Single and paired changes in a nanobody designed against a DUF4440 domain-containing protein

Target, a DUF4440 domain-containing protein: MNNDSTVIKELEAQRYLAMRQGDLPAFERLSHPQLTYVHSNGVQDSLSSYLSKCRDGLYVYHRIDHLIHQVRCSGDTALVFGEMSADITSHGVAKTIHNRTLTVWVKAGLQWQFFAYHPTPMAKPSAL

Starting nanobody, numbered sequentially along the chain: QVQLVESGGGSVQAGGSLRLSCAASGNVGIIDAIGWFRQAPGKEREGVAALNTALLKAYYADSVKGRFTVSLDNAKNTVYLQMNSLKPEDTALYYCAAAKEPVSSGFQDEKLYDYWGQGTQVTVSA

Modelled complex:
């Protein structure tokens, strides 16, 4: 119900905070083992490959801002439509990214888990 | 229906540690919180800890803060109560309970909890 949307907004914020801080244990605890993570350049990672690349310094987030436009909950599934902007280093290359985002959370067992992420690049975020 | 089974109780000397387990089964997806309650002989049952399982946020009674820790193993649908620095006053029958709604600072209200285990005994000798 309404508290599901509030919970999902908080989890989305925790996920971005974990990414910005490089807190890989927190990111892993939030994530479904079968996570599919798509990057704005089309590269796809699993949970294990995303974490490995973060540990190797191939993904480093120096700043993340995000905005949630809508949370749509249906049963054990929640869709988060939003935007994010970040200063990152990716494979040694510094860049600024701006994305419209879809994030999927699923409730599996006792916990909502980050299940899928799919961004669409933007020239500039409209509200960030 | 949700079933809850506590385990891990036993006898220990003061200063010792025990870990209780609360294994949930059945339609566990409806659970948003797990609480731990205890009832000492001749006393009313009291809430000691709870976990908002959706946010992994824990709450503790003042009498156990810093000594007890709750955690979740989602793969096993199990919430743990790690009890350290045990005192004779911790002697009680310990129950886990599950709520269909998230809990917060009001976690000790038994009316919030829809499902209850049968309890596991913890005895702390001086």
């Amino acid at each position: 119900m309404n508290n599901d949307s509030t919970v999902i907004k908080e989890l989305e914020a925790q996920r971005y905070l974990a990414m910005r801080q490089g807190d890989l244990p927190a990111f892993e605890r939030l994530s479904h083992p079968q996570l599919t993570y798509v990057h704005s350049n089309g590269v796809q990672d699993s949970l294990s490959s995303y974490l490995s690349k973060c540990r190797d310094g191939l993904y480093v987030y120096h700043r993340i801002d995000h905005l949630i436009h809508q949370v749509r909950c249906s049963g054990d599934t929640a869709l988060v439509f939003g935007e994010m902007s970040a200063d990152i280093t990716s494979h040694g290359v510094a860049k600024t990214i701006h994305n419209r985002t879809l994030t999927v959370w699923v409730k599996a067992g006792l916990q909502w888990q980050f299940f899928a992420y799919h961004p669409t690049p933007m020239a500039k975020p409209s509200a960030l | 229906q949700v079933q809850l089974v506590e385990s891990g109780g036993g006898s220990v000397q003061a200063g010792g540690s025990l870990r209780l387990s609360c294994a949930a089964s059945g339609n566990v997806g409806i659970i948003d919180a797990i609480g731990w309650f205890r009832q000492a002989p001749g006393k009313e049952r009291e809430g000691v800890a709870a976990l908002n399982t959706a946010l992994l946020k824990a709450y503790y009674a003042d009498s156990v803060k810093g000594r007890f820790t709750v955690s979740l193993d989602n793969a096993k649908n199990t919430v743990y109560l790690q009890m350290n620095s045990l005192k004779p006053e911790d002697t009680a029958l310990y129950y886990c309970a599950a709520a269909k709604e998230p809990v917060s600072s009001g976690f000790q209200d038994e009316k919030l909890y829809d499902y209850w285990g049968q309890g596991t005994q913890v005895t702390v000798s001086a």

All structures here are computed, and every binding outcome is a prediction about the interface, not a measurement.

1. Changing Leu55 to Ser in CDR2 of the binder lowers predicted affinity. The leucine rests against Val7 and Glu10 on a target helix, and serine is probably too small to cover that patch. The variant cannot be placed reliably on the target, so its contacts are unknown. The starting sequence remains the working design.

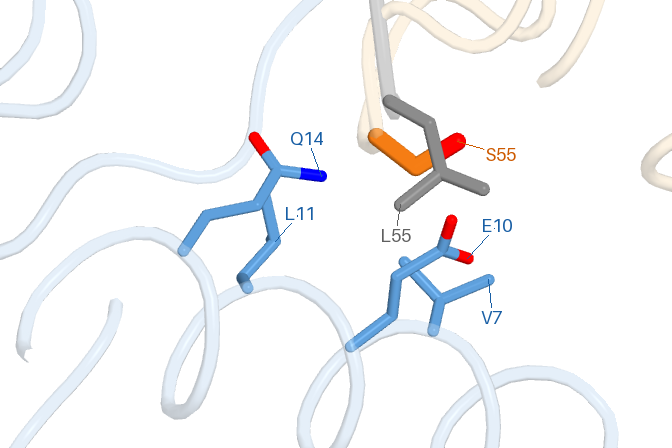
Leu55 to Ser beside target Val7, Glu10, Leu11 and Gln14, with the old side chain gray, the new one orange and target residues blue. Here and below, any dashes link polar atoms that lie close in one sampled model; the text counts only contacts that most of the models share.

2. With Ala54 to Ser in CDR2, the nanobody is predicted to bind much better. Alanine touches target Val7, whereas serine lies against target Trp112 and hydrogen-bonds to its backbone. The added hydroxyl probably satisfies a main-chain polar group while taking little room. In CDR3, Glu101 and Pro102 gain packing with target Asn3 and Val7, respectively. Ser54 enters the working design.

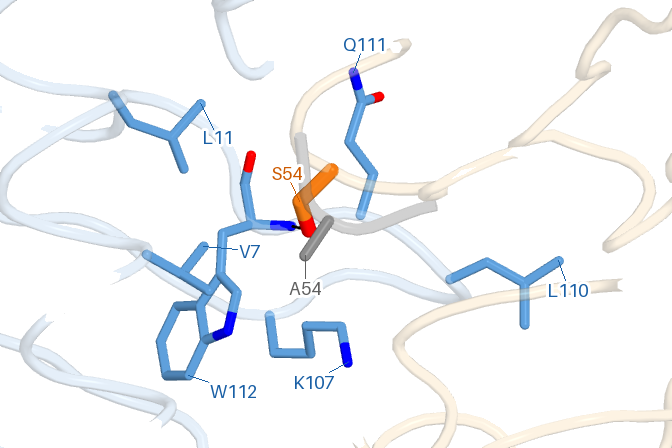
Ala54 to Ser, with target Val7, Leu110, Gln111 and Trp112.

3. Ser54 to Gly and Leu55 to Ile together greatly reduce predicted binding. Glycine loses the hydrogen bond to target Trp112. Isoleucine keeps target Val7 and Glu10, gives up Leu11 and bonds to Gln14 through its own backbone. The missing hydroxyl is a likely cause, though this trial cannot separate the changes. Neither is kept.

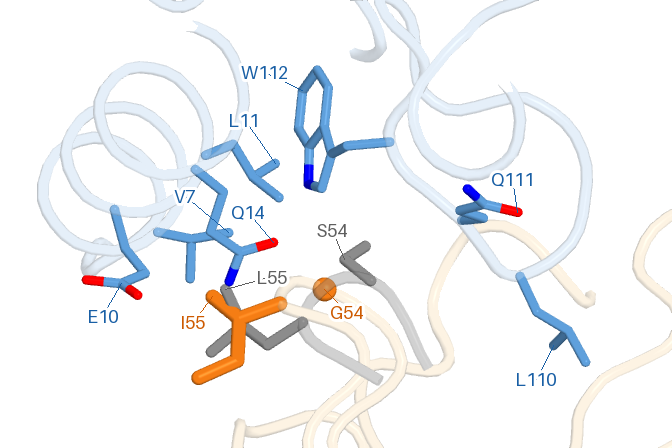
Ser54 to Gly and Leu55 to Ile, near target Val7, Glu10, Leu11, Gln14 and Trp112.

4. Leu56 to Met, in CDR2, is predicted to be very harmful. Leucine only grazes target Gln111, and methionine settles against it. However, binder Ser54 loses its bond and packing with target Trp112, and binder Pro102 leaves target Val7. The new contact seems to come at the expense of more useful ones, and Leu56 stays.

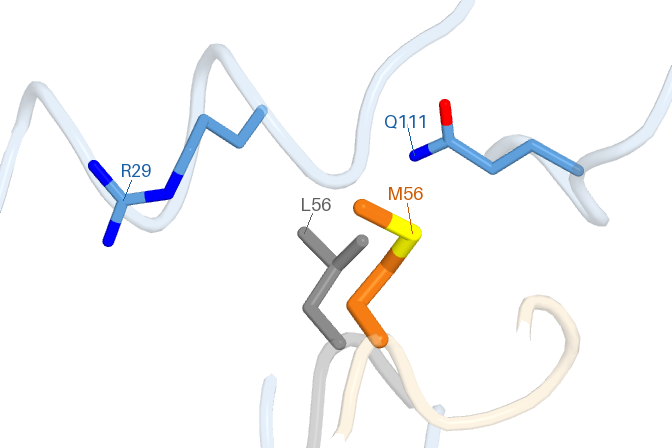
Leu56 to Met, with target Arg29 and Gln111.

5. After Thr53 to His in CDR2, predicted affinity is lower. Threonine both touches target Leu110 and hydrogen-bonds to its backbone. Histidine keeps the packing but loses that bond, while its main chain bonds to target Gln111. Binder Leu55 also parts from target Val7. A short hydroxyl side chain appears to fit this target loop better than a ring, and Thr53 is retained.

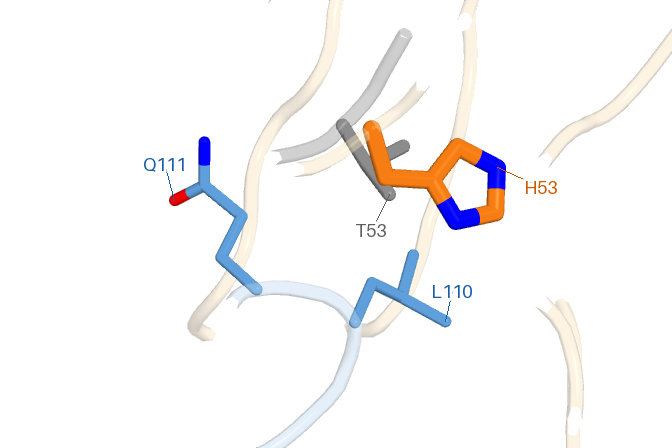
Thr53 to His beside target Leu110 and Gln111.

6. A variant carrying Leu55 to Asp in CDR2 and Glu101 to Leu in CDR3 is predicted to bind much worse. In the working design, Leu55 covers target Val7, Glu10 and Leu11, and Glu101 hydrogen-bonds to target Asn3. Aspartate may be repelled by Glu10, and a leucine side chain cannot hydrogen-bond, but no dependable model of the complex is available to check either idea. Both changes are dropped.

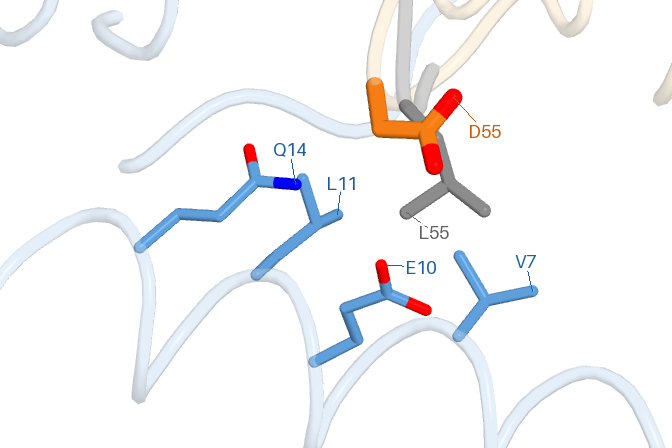
Leu55 to Asp, overlaid on the working design's pose, with target Val7, Glu10, Leu11 and Gln14.

7. Pairing Gly29 to Thr in CDR1 with Ser54 to Gly sharply reduces predicted binding. Thr29 preserves the main-chain bond to target Lys107, adds a hydrogen bond to target Asp76 and touches target Gly109. Gly54 again loses target Trp112, and CDR3 loses packing with target Asn3 and Val7. These losses apparently outweigh any gain in CDR1, and the pair is discarded.

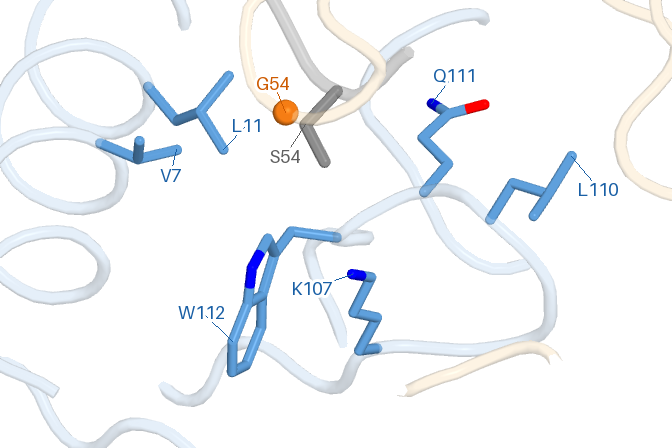
Ser54 to Gly, with target Val7, Leu11 and Trp112.

8. Gly29 to Tyr leaves predicted binding essentially unchanged. The backbone bond to target Lys107 persists, and the tyrosine adds packing against target Asp76 and Lys107. The position has room for a large side chain, but the extra contact seems to bring no net benefit. The working design keeps Gly29.

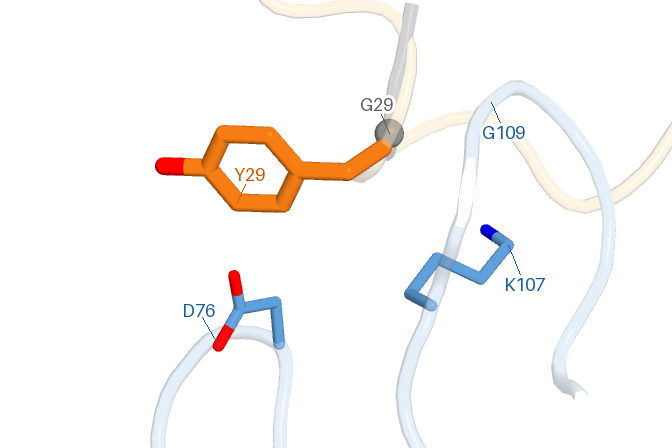
Gly29 to Tyr near target Asp76, Lys107 and Gly109.

9. With Leu55 to Thr in CDR2 and Pro102 to Ile in CDR3, predicted binding is improved. Threonine releases target Val7, holds Glu10 and Leu11, and bonds to Gln14 through its main chain. Isoleucine covers target Val7 as proline does and adds a backbone hydrogen bond to target Asn3, possibly using the amide hydrogen that proline lacks. Binder Asp32 gains a bond to Asn3 as binder Glu101 loses one. Neither change can be credited alone, and both are carried forward.

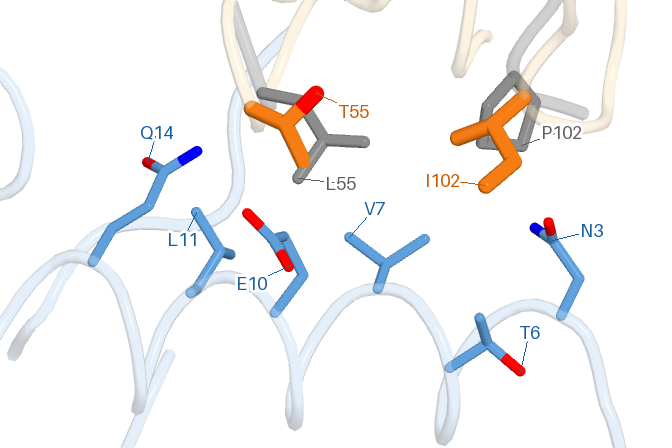
Leu55 to Thr and Pro102 to Ile, with target Asn3, Val7, Glu10, Leu11 and Gln14.

10. Ile30 to Lys, in CDR1, gives higher predicted affinity. Both residues only brush target Lys107 and no other contact shifts, so the contacts do not explain the result. Lys30 joins the working design.

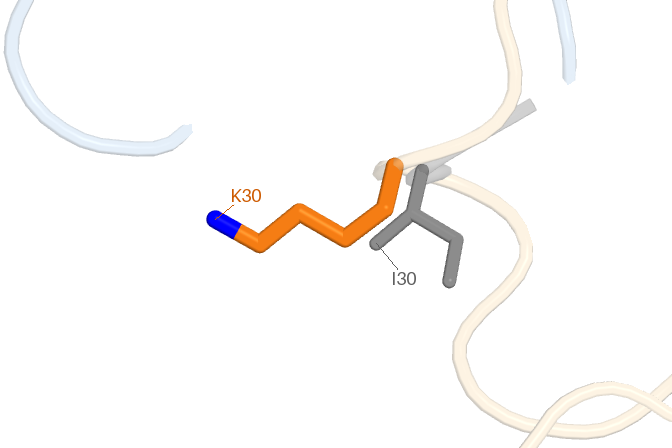
Ile30 to Lys, with no target residue near enough to be drawn.

11. Ser54 to Gly, now made alone, is predicted to be very harmful. Serine fits against target Gln111 and Trp112 and bonds to the Trp112 backbone, whereas glycine makes only glancing contacts. Binder Thr53 and framework Leu72 also lose their hold on Gln111. Removing the serine could therefore be enough to account for trials 3 and 7. Ser54 stays.

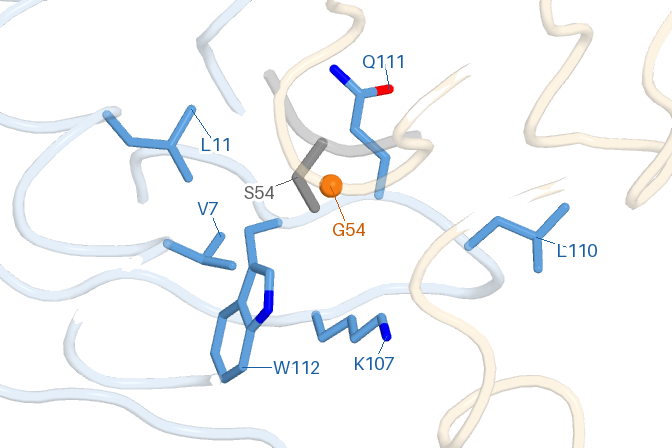
Ser54 to Gly among target Leu11, Leu110, Gln111 and Trp112.

12. When Gly29 to Leu is combined with Ile31 to Ala in CDR1, predicted affinity is much lower. Both positions keep their backbone bonds to target Lys107, but packing against target Leu110 passes from residue 31 to residue 29. Despite some new contacts elsewhere, binder Val28 leaves target Gly109, and binder Thr55 loses target Glu10 and Gln14. Leu29 may be a poor substitute for the hydrophobic support of Ile31, although the two effects are not separated. Neither change is adopted.

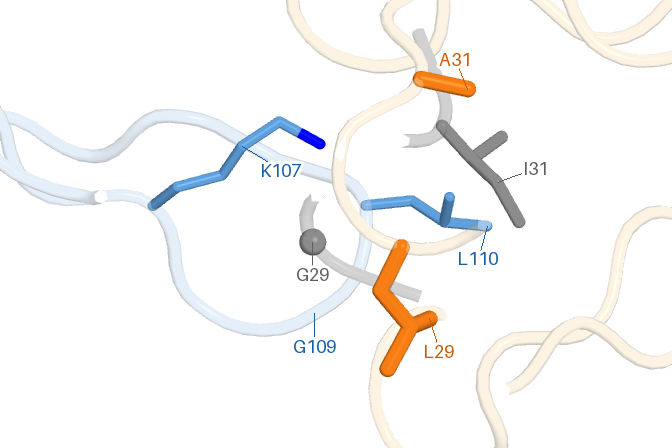
Gly29 to Leu and Ile31 to Ala, with target Lys107, Gly109 and Leu110.

13. The Ser54 to Lys variant is predicted to bind much worse. Lysine reaches target Val7, Lys107, Leu110, Gln111 and Trp112, but bonds to the backbone of Leu110 instead of Trp112. Binder Gly29 and Ile31 both lose their bonds to target Lys107. A long, positive side chain next to that lysine probably disturbs its pairing with CDR1. The working design is unaltered.

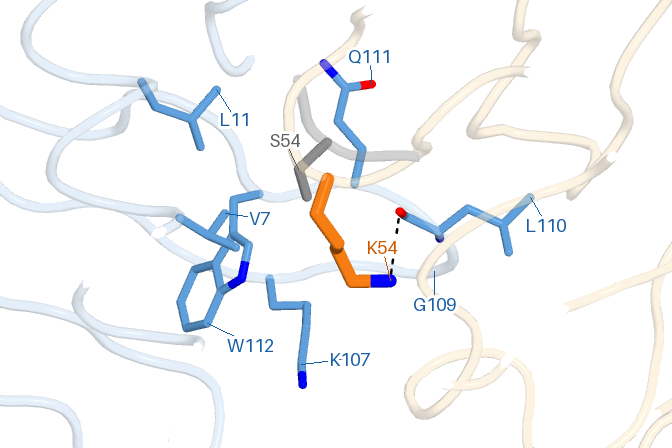
Ser54 to Lys, with target Val7, Lys107, Leu110, Gln111 and Trp112.

14. Thr55 to Val strongly reduces predicted binding. Valine has nearly the same shape, with a methyl in place of the hydroxyl, and it keeps threonine's contacts while adding target Val7. Its neighbors fare differently: Ser54 trades its hold on target Trp112 for a main-chain bond with target Leu110, and Thr53 loses its bond to target Gln111. Thr55 may thus matter for how it seats CDR2, and it is retained.

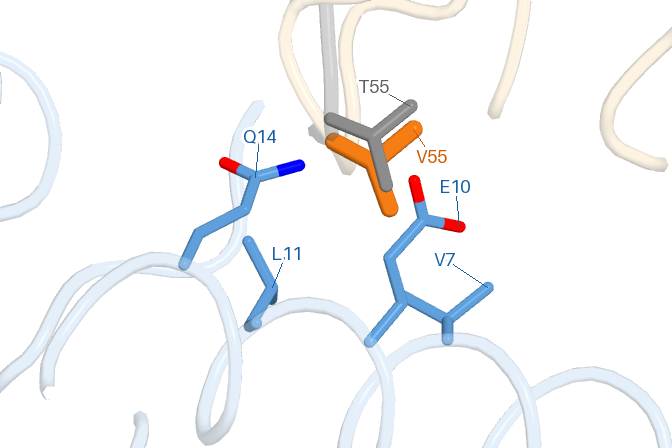
Thr55 to Val beside target Val7, Glu10, Leu11 and Gln14.

15. Thr55 to Val together with Lys100 to Thr in CDR3 gives far lower predicted affinity. Residue 100 scarcely reaches target Asn3 in either form. Valine again adds target Val7, while binder Ser54 and Thr53 lose their bonds to target Trp112 and Gln111. The resemblance to trial 14 points to valine as the main cause, and neither change is kept.

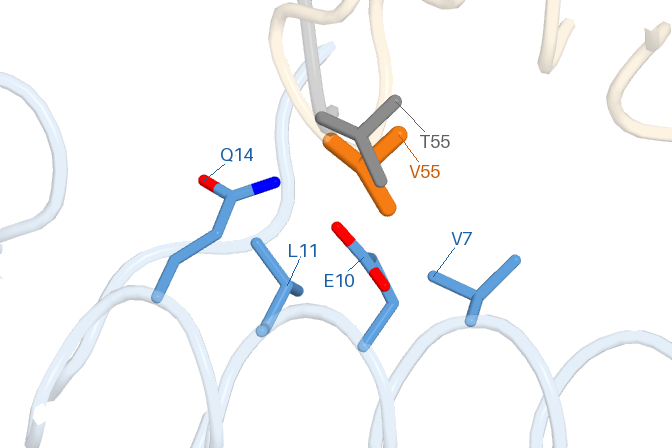
Thr55 to Val in the paired variant, with target Val7, Glu10, Leu11 and Gln14.

The best design is the working design from trial 10, which carries Ile30 to Lys, Ala54 to Ser, Leu55 to Thr and Pro102 to Ile. It is predicted to bind much better than the starting nanobody, and its interface is modelled with confidence.

Final sequence: QVQLVESGGGSVQAGGSLRLSCAASGNVGKIDAIGWFRQAPGKEREGVAALNTSTLKAYYADSVKGRFTVSLDNAKNTVYLQMNSLKPEDTALYYCAAAKEIVSSGFQDEKLYDYWGQGTQVTVSA

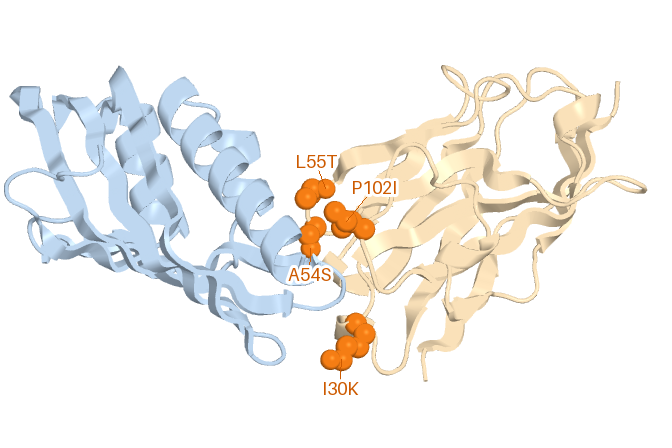
The whole final complex, with the target pale blue, the binder pale orange and side chains that differ from the start as orange spheres.

The predictions favor a binder that holds the target segment from Lys107 to Trp112, largely through hydrogen bonds involving backbone atoms, while resting against the helix from Asn3 to Gln14. The clearest preference is for serine at binder position 54, where a small hydroxyl side chain reaches the target Trp112 backbone. Alanine, glycine and lysine are all predicted to bind much worse. Threonine is favored on either side, over histidine at 53 and over valine at 55. Serine at 55 is disfavored, as is aspartate in the one pairing tried.

In CDR1, the favored design meets target Lys107 with the backbones of Gly29 and Ile31 and a salt bridge from Asp32. Hydrophobic Ile31 and framework Leu72 cover target Leu110, and framework Asn74 bonds to the backbone of the same loop, although binder positions 32, 72 and 74 are not varied. Binder position 29 tolerates tyrosine, and lysine is preferred to isoleucine at 30 for no evident structural reason. In CDR3, Ile102 engages target Asn3 and Val7, with a predicted benefit shown only alongside Thr55.

The predictions argue against adding contact at the cost of this hydrogen-bond network. Met56, Lys54 and Val55 in the binder each gain packing, yet each loses the bond from position 54 to target Trp112, and each has much lower predicted affinity.